# Reworking a minibinder against a BRO1 domain-containing protein

The target, from a BRO1 domain-containing protein of Heracleum sosnowskyi: MLLHLRSSSQHVRTDSEEATAPSNVASLNEHTEINWHHVQFKTTLFLAEACGRYAAQLYDKKEFGEEIAWLKKGIDALHEARKSFSKGTAHQILDAFNTSESNLKYKLERAMKENDQVYRMRVPDKEMDFPESFLALEGH

The starting design, a 67-residue minibinder: MSFFDRILSSKDLDEKKKKLQIIFKNNPEAELEFLKKNGPDSGLEDIPDEKASPKELLEMAKDLLKN

This is the structural model for those sequences.
């Protein structure tokens, strides 16, 4: 264990374009890592979709600048998660990401055009959070 | 720190992954349970409902990271 970890640490400077031909130990870690990335992708998908649906509520409240900020936030989350895509990523996740991103980008383009031409609302900075009522766990 | 930053922090996710790897190393039955609940075969049931509210989607995201 310690020898393998120290060898991995010194491996930082080596080439990483080698073909994947894992050993039994590497195969175990690879399966856990693939399944963990799957959880990350599903979590990101749910968060991005939540951003888009919250942005629709903001549109209904005439909060056009906030709508834009939340659509961008969802798109950015999807883009960041795509960096971890691999050959093992489930096709349903890939399809859902593509659909979600396309829908969010379409809404963003419409929202930005309307805001630039008509509403001219300030677009908030990135450090936004969902309302507290969305984050509460109590079912009352 | 925002809920987004907390949930999607790569540092916190890496720490959670490492803890699970330690647990699974000595308990293959726990790994099988994790795969059954969170692996690729569970993905069809977890695709977001078209009618789900933002709050419902956030609850689903929290549940994925809890278990």
């Amino acid at each position: 264990m310690l020898l393998h970890l120290r060898s991995s640490s010194q491996h930082v400077r080596t080439d990483s374009e080698e073909a994947t031909a894992p050993s039994n130990v590497a195969s175990l870690n690879e399966h856990t890592e693939i399944n963990w990335h799957h959880v990350q992708f599903k979590t990101t998908l749910f968060l991005a979709e939540a951003c888009g649906r919250y942005a629709a509520q903001l549109y209904d409240k005439k909060e056009f600048g906030e709508e834009i900020a939340w659509l961008k936030k969802g798109i950015d989350a999807l883009h960041e998660a795509r960096k971890s895509f691999s050959k093992g990523t489930a096709h349903q996740i890939l399809d859902a990401f593509n659909t979600s991103e396309s829908n969010l980008k379409y809404k963003l383009e419409r929202a930005m055009k309307e805001n630039d031409q008509v509403y001219r609302m300030r677009v908030p900075d990135k450090e936004m959070d969902f309302p507290e009522s969305f984050l509460a766990l109590e079912g009352h | 720190m925002s809920f987004f930053d907390r949930i999607l922090s790569s540092k916190d996710l890496d720490e959670k992954k490492k803890k699970l790897q330690i647990i699974f190393k000595n308990n293959p039955e726990a790994e099988l349970e994790f795969l059954k609940k969170n692996g690729p075969d569970s993905g069809l049931e977890d695709i977001p409902d078209e009618k789900a509210s933002p709050k419902e989607l956030l609850e689903m995201a929290k549940d994925l990271l809890k278990n």

The site is mostly helical. One target helix presents Trp36, Val39, Lys42, Phe46 and Arg53 along its length, with Phe130 and Phe134 near its far end. At the start, the binder's second and third helices gather around Trp36, its fourth and fifth flank Phe46, and its first reaches Leu47 and Asp129.

All structures and binding effects here are model predictions, and experiments might show something different. Each design is made from, and compared with, the best one so far, called the parent.

## 1. F3W + K16Y

With F3W + K16Y, the binder is far less likely to bind, by the model. In the parent, Phe3 rests against target Leu135 and makes a backbone hydrogen bond to Asp129, while binder Lys16 lies along target Trp36. The variant cannot be placed reliably. Both swaps add bulk at existing contacts, so crowding is plausible, but either could be responsible.

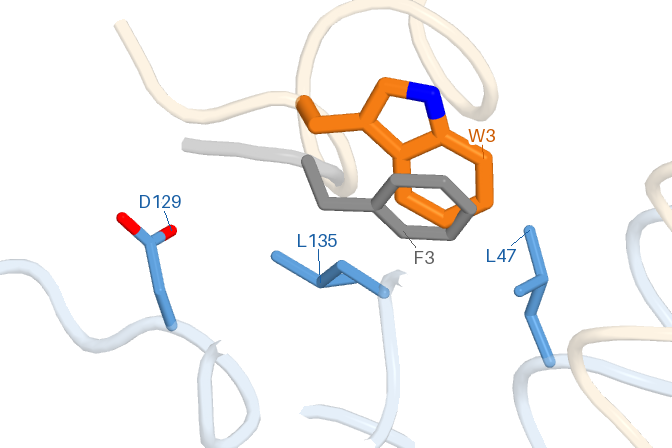
F3W near target Leu47, Asp129 and Leu135, with the old side chain gray, the new one orange and target residues blue. The close-ups each come from a single predicted structure, whose polar contacts are dashed; the description keeps to bonds found in a majority of the models.

## 2. S2H + L13F

The predicted effect of S2H + L13F is positive. Binder Leu13 touches target Trp36 and Gln40; Phe13 keeps both and reaches Val39 too. His2 has no lasting contact, whereas Ser2 touched target Asp129.

The binder shifts, bringing its Gln21 and Phe24 against target Trp36 and letting its Ser10 hydrogen-bond to target Gln40. Binder Phe3 lets go of target Asp129 and Leu135. The new ring looks the likelier contributor, though this pair cannot establish that. Both swaps go into the new parent.

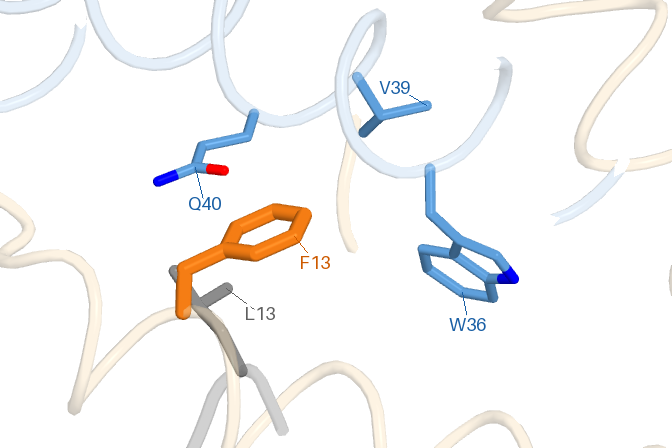
L13F beside target Trp36, Val39 and Gln40.

## 3. M60K

M60K is predicted to weaken binding. Binder Lys60 still touches target Phe46, as methionine does, but a charged tip is probably a poorer neighbor for that ring than a nonpolar thioether. The binder also moves: its Phe4 gains target Cys51, Lys73 and Phe130, while its Phe13 loses Val39 and its Gln21 loses Trp36. Met60 stays.

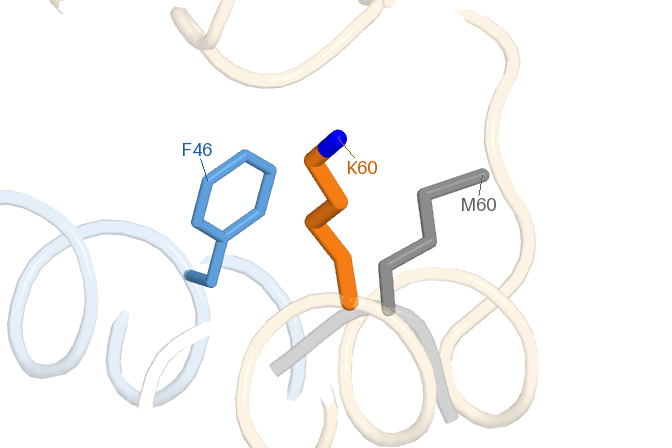
M60K next to target Phe46.

## 4. N38I + D49S

Together, N38I + D49S are predicted to be very harmful. Binder Asn38 only grazes the target, and Ile38 makes firmer contact with target Val39. Binder Ser49 preserves the backbone hydrogen bond that Asp49 makes to target Arg53. Elsewhere, binder Ser10 loses target Gln40 and binder Phe24 loses Trp36. The contacts at the swapped positions do not explain so large a drop, and the parent is unchanged.

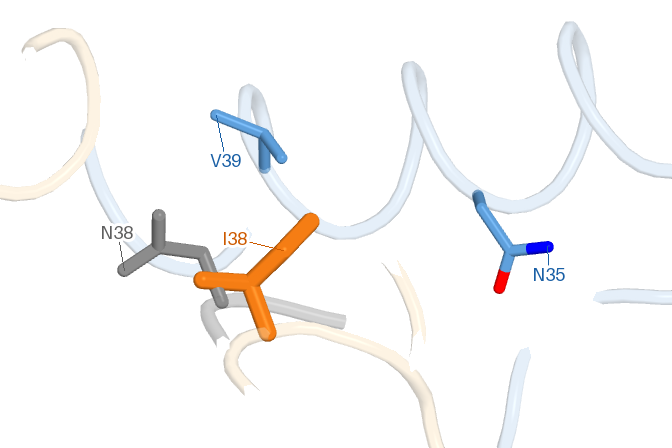
N38I near target Asn35 and Val39.

## 5. K55F

K55F is predicted to be harmless, but no more than that. Binder Lys55 already lies against target Phe134, and Phe55 keeps that contact while adding Glu138. The lysine's aliphatic stem may supply all the nonpolar surface this spot can use. The swap is not carried forward.

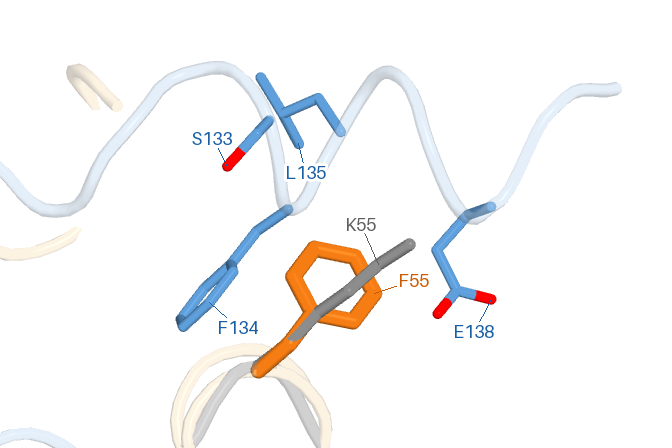
K55F with target Ser133, Phe134, Leu135 and Glu138.

## 6. F13Q + P48I

F13Q + P48I is predicted to weaken binding sharply. Binder Gln13 keeps target Trp36 and hydrogen-bonds to Gln40, but misses Val39. Binder Pro48 sits against target Leu45, Phe46 and Glu49, whereas Ile48 finds no steady partner. The binder slides, returning its N-terminus to target Asp129 while its Glu31 loses a hydrogen bond to Trp36. Nonpolar contact is lost at both positions, so the blame cannot be divided. Neither swap is kept.

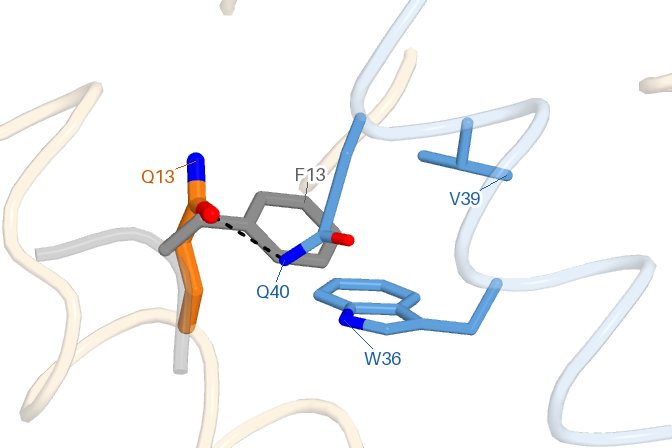
F13Q beside target Trp36, Val39 and Gln40.

## 7. F13L

On its own, F13L has a strongly negative predicted effect. This restores the original leucine while leaving His2 in place, so it isolates binder position 13. Leu13 touches target Trp36 and Gln40 but no longer Val39. As the pose shifts, binder Phe24 and Glu31 lose their contact and hydrogen bond, respectively, with Trp36.

Hydrophobicity alone is evidently not enough. Leucine and glutamine both fall short of Val39, which suggests that the breadth of the phenyl ring helps seat the binder. Phe13 remains.

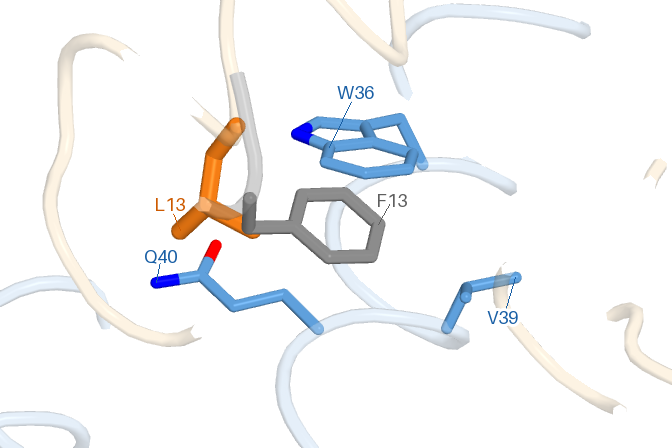
F13L against target Trp36, Val39 and Gln40.

## 8. N38R

N38R makes the binder more likely to bind, by the model. Where binder Asn38 only brushes target His38, Val39 and Lys42, Arg38 lies against Val39. Its long stem may cover the valine while leaving the charge in solvent. Ile38 also reached Val39, in a pair that fared badly, so that contact may not be the whole explanation. Here the gain belongs to a single swap, and Arg38 joins the parent.

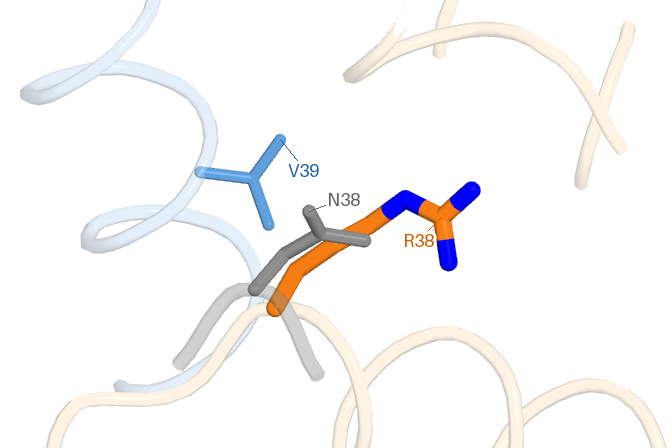
N38R beside target Val39.

## 9. R38H + K55E

The pair R38H + K55E is predicted to be very harmful. The binder's new His38 keeps target Val39 and makes a backbone hydrogen bond to the target's own His38. Binder Glu55 still touches target Phe134 but lacks the hydrogen bond from Lys55 to the Ser133 backbone; a carboxylate cannot donate one as lysine can.

The pose also changes, pulling binder Gln21 and Phe24 off target Trp36. That may matter more than either local change. The parent stands.

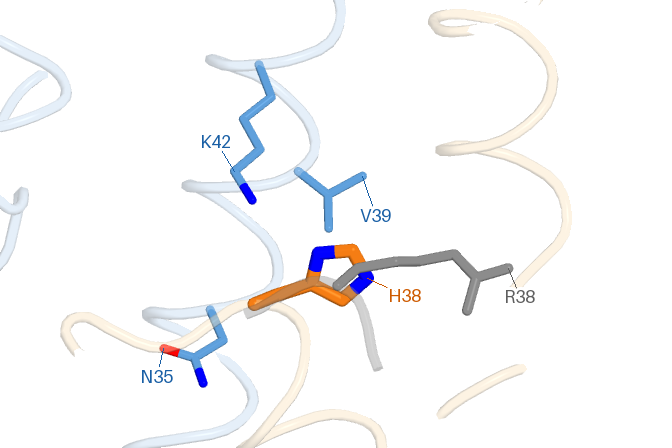
R38H near target Asn35, Val39 and Lys42.

## 10. L35E

L35E leaves the binder much less likely to bind, by the model. Binder Leu35 nestles among target Thr32, Asn35 and Trp36, and with glutamate there no dependable complex emerges. The likely problem is the cost of stripping water from a carboxylate at a spot where leucine covers part of the tryptophan. Leu35 is retained.

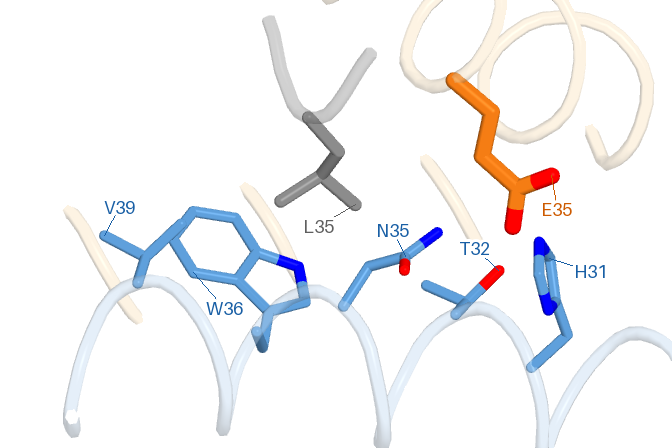
L35E, laid onto the parent's pose, among target His31, Thr32, Asn35, Trp36 and Val39.

## 11. E31K + P40R

For E31K + P40R, the predicted effect is strongly negative. Binder Glu31 touches and hydrogen-bonds to target Trp36, while binder Pro40, in a loop, rests on target His38. The variant's placement is too uncertain to read contacts from. A lysine side chain cannot accept a hydrogen bond from the indole, and removing proline may loosen the loop. Either could account for the result, and both swaps are dropped.

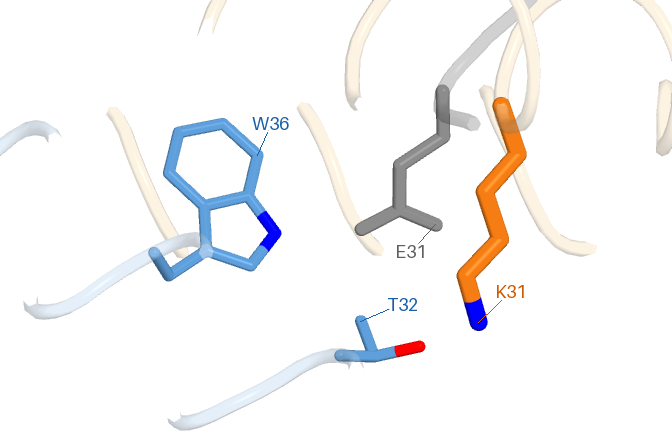
E31K, laid onto the parent's pose, near target Thr32 and Trp36.

## 12. L8F + L57M

L8F + L57M is predicted to leave binding about the same. Binder Phe8 keeps target Leu47 and trades Lys73 for Phe130. Binder Met57 retains leucine's contacts with target Glu49, Ala50 and Arg53, and adds Phe46. Around target Lys42, hydrogen bonds form with binder Arg38, Gly39 and Ser42, but the salt bridge from binder Asp46 goes. These conservative swaps seem to redistribute contacts without a net gain, so the parent keeps both leucines.

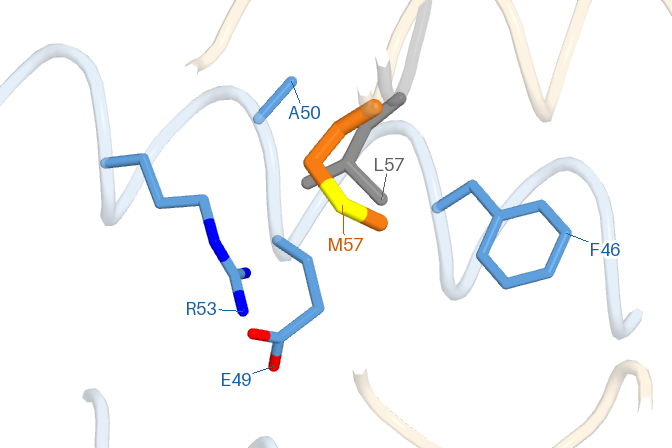
L57M beside target Phe46, Glu49, Ala50 and Arg53.

## 13. E31V + R38I

The model predicts much weaker binding for E31V + R38I. Binder Val31 cannot make glutamate's hydrogen bond to target Trp36 and only skims Asn35. Binder Ile38 touches target Val39, just as arginine does. In the shifted pose, binder Phe13 loses Val39, and binder Gln21 and Phe24 leave Trp36. Losing Glu31 is a plausible cause, but Ile38 has appeared in a poor design before, and neither is cleared or kept.

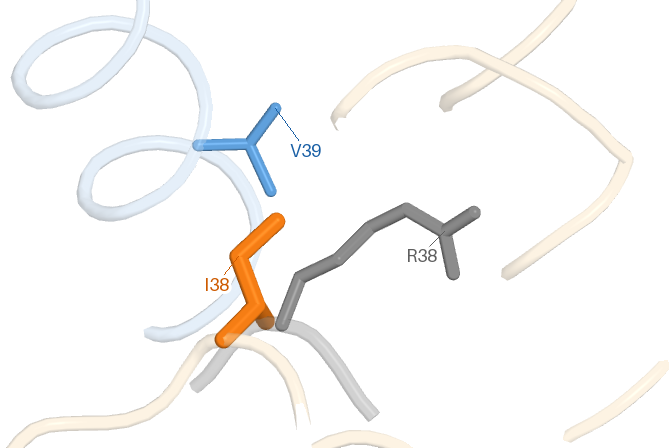
R38I next to target Val39.

## 14. R38W + K62M

R38W + K62M is predicted to do substantial harm. Despite its size, binder Trp38 makes only glancing contact with target His38 and Val39, so a rigid ring may fit here less well than arginine's flexible chain. Binder position 62 is marginal either way, grazing target Ala136 as lysine and Leu135 as methionine. Binder Glu31 also stops lying against target Trp36. The individual effects are unresolved, and the parent is retained.

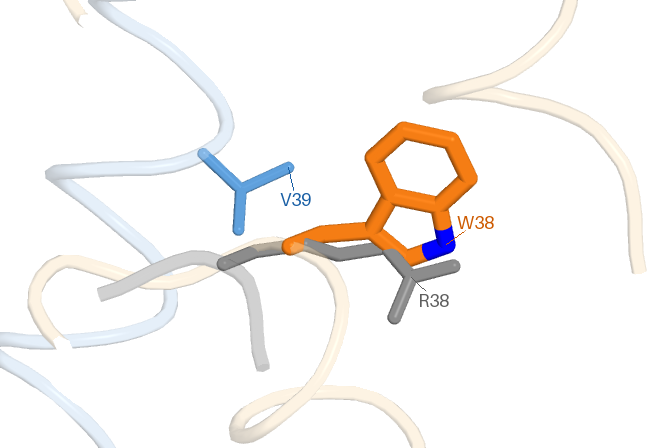
R38W near target Val39.

## 15. P48F + L57R

With P48F + L57R, binding becomes far less likely, by the model. In the parent, binder Pro48 touches target Leu45, Phe46 and Glu49, and binder Leu57 lies over target Glu49, Ala50 and Arg53. The variant has no trustworthy pose. Arg57 would bring a bulky positive group close to Ala50 and Arg53, while Phe48 would need more room than proline. This design cannot separate those explanations, and it is set aside.

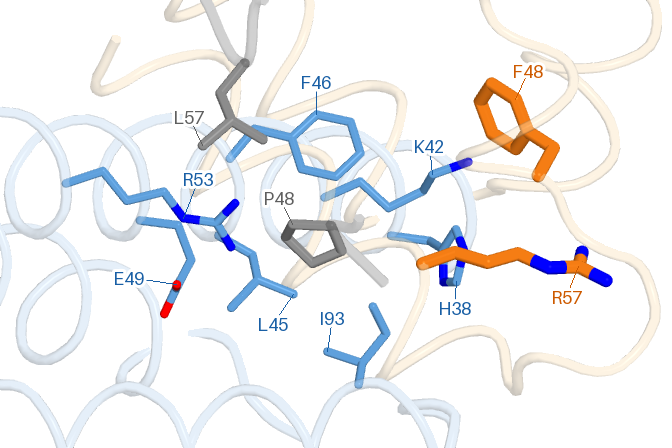
P48F + L57R, laid onto the parent's pose, near target Leu45, Phe46, Glu49 and Arg53.

## 16. K17W + E31R

K17W + E31R has a large negative predicted effect. Binder Trp17 touches target Thr32, Glu33 and Trp36, but gives up lysine's salt bridge to Glu33. Binder Arg31 leaves target Trp36 for Leu28, and the pose shifts. The extra aromatic surface apparently does not pay for the lost polar interactions. Lysine, valine and arginine at position 31 have now all accompanied large drops, though always alongside another swap. Lys17 and Glu31 stay.

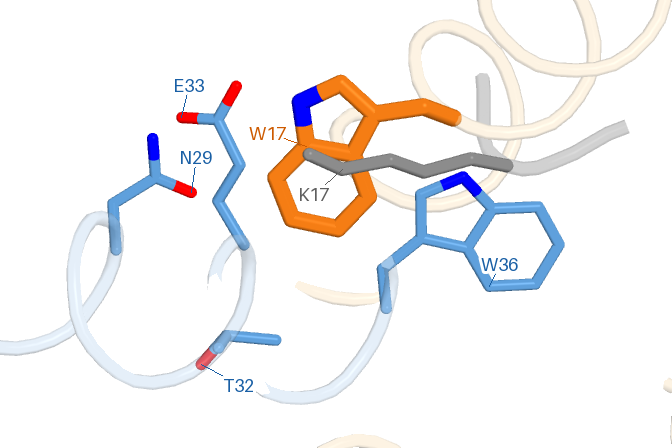
K17W, with the parent laid onto the new pose, near target Asn29, Thr32, Glu33 and Trp36.

## 17. F13H + M60Q

F13H + M60Q is predicted to weaken binding greatly. Binder His13 keeps target Gln40 but, like leucine and glutamine, misses Val39. Binder Gln60 still touches target Phe46, now with a polar end. The binder moves, and its Phe34 loses target Trp36. Both swaps echo earlier single changes predicted to be harmful, so both may contribute. Neither is adopted.

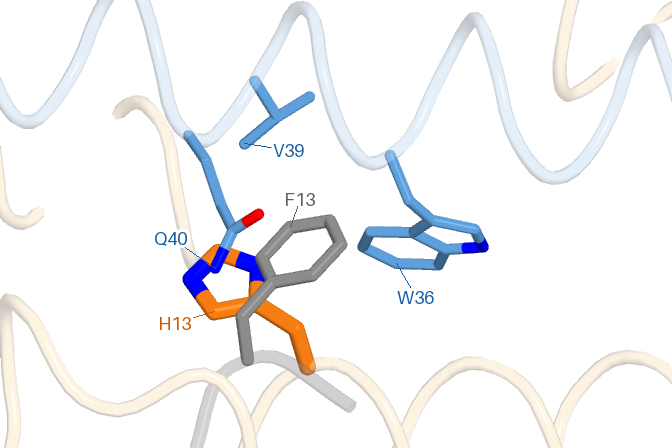
F13H, with the parent laid onto the new pose, beside target Trp36, Val39 and Gln40.

## 18. P48F + D49S

P48F + D49S is predicted to strengthen binding. Binder Phe48 keeps target Glu49 but leaves proline's other partners, Leu45 and Phe46, to reach Ala96, Thr99 and Ser100 on another helix. Those small side chains plausibly leave room for a ring. Binder Ser49 keeps the backbone hydrogen bond to target Arg53.

The pose adjusts, with binder Arg38 and Gly39 making backbone hydrogen bonds to target Lys42 and binder Pro40 reaching target Ala90. Binder Phe24 loses Trp36, and the salt bridge from binder Asp46 to Lys42 goes.

Each swap appeared earlier in a poor design. That casts suspicion on their former partners, L57R and N38I, although Phe48 and Ser49 may simply need each other. Both enter the new parent.

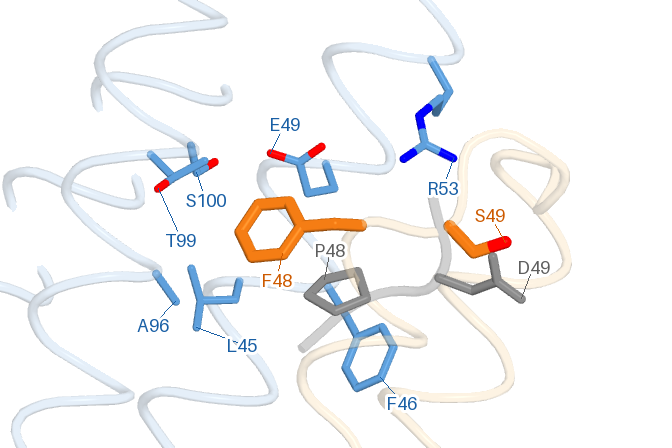
P48F + D49S with target Leu45, Phe46, Glu49, Arg53, Ala96, Thr99 and Ser100.

## 19. F34Y + R38L

The predicted effect of F34Y + R38L is strongly negative. Binder Phe34 lies against target Trp36, whereas Tyr34 has no stable contact, perhaps because its hydroxyl is hard to accommodate. Binder Leu38 keeps the backbone hydrogen bond to target Lys42 and touches Val39. Binder Gln21 loses Trp36, as does the hydrogen bond from binder Glu31. The contacts point toward Tyr34, but no design tests it alone. The parent is unchanged.

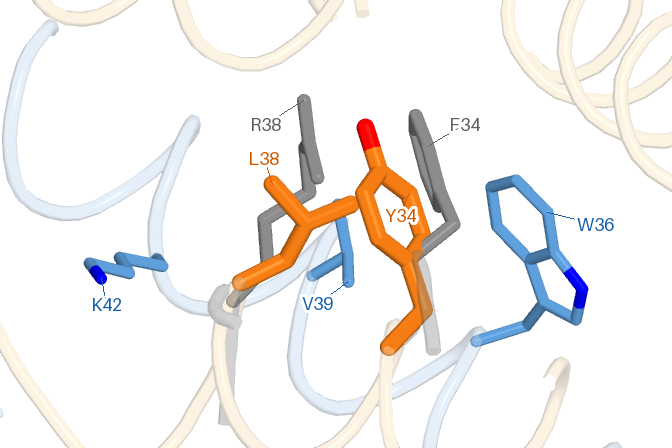
F34Y + R38L near target Trp36, Val39 and Lys42.

## What this target wants from a binder

The best design overall is design 18, which carries S2H + L13F + N38R + P48F + D49S. By the model, it is far more likely to bind than the starting design, and its interface is predicted with confidence.

Its sequence: MHFFDRILSSKDFDEKKKKLQIIFKNNPEAELEFLKKRGPDSGLEDIFSEKASPKELLEMAKDLLKN

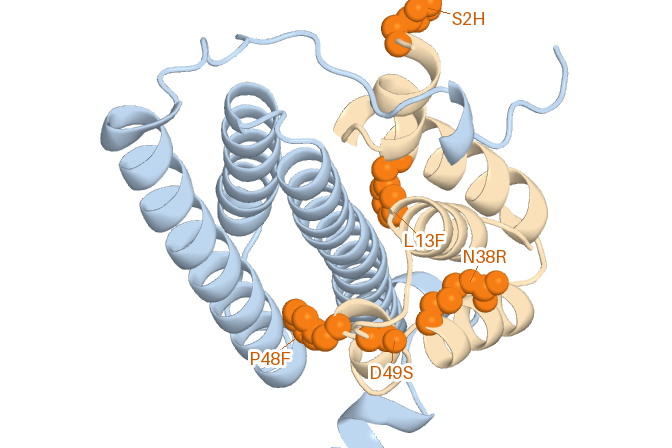
The final complex, with the target pale blue, the binder pale orange and side chains that differ from the start as orange spheres.

The predictions favor a close wrap around target Trp36, supplied by binder Phe13, Lys17, Leu20, Gln21, Phe34 and Leu35. The clearest preferences are for phenylalanine at 13, which also reaches target Val39, and leucine over glutamate at 35. Binder Glu31 hydrogen-bonds to Trp36 and Lys17 pairs with target Glu33; both look worth keeping, although they were changed only in paired swaps.

In the middle of the site, the predictions favor arginine at binder position 38, where it and the following loop make backbone hydrogen bonds to target Lys42. Binder Phe48, accompanied by Ser49, extends the interface to target Ala96, Thr99 and Ser100. Further along, nonpolar binder Leu57, Met60, Ala61 and Leu64 cover target Phe46, while Pro54 and Leu58 meet target Phe134. There appears to be some latitude for phenylalanine at binder position 8 or 55 and methionine at 57.

The predictions argue against shrinking binder Phe13, putting charge at 35 or 60 and probably 57, and trading polar partners for bulk. Added contacts alone are a poor guide, since several unfavorable designs gain them at the binder's first helix while loosening the wrap around target Trp36.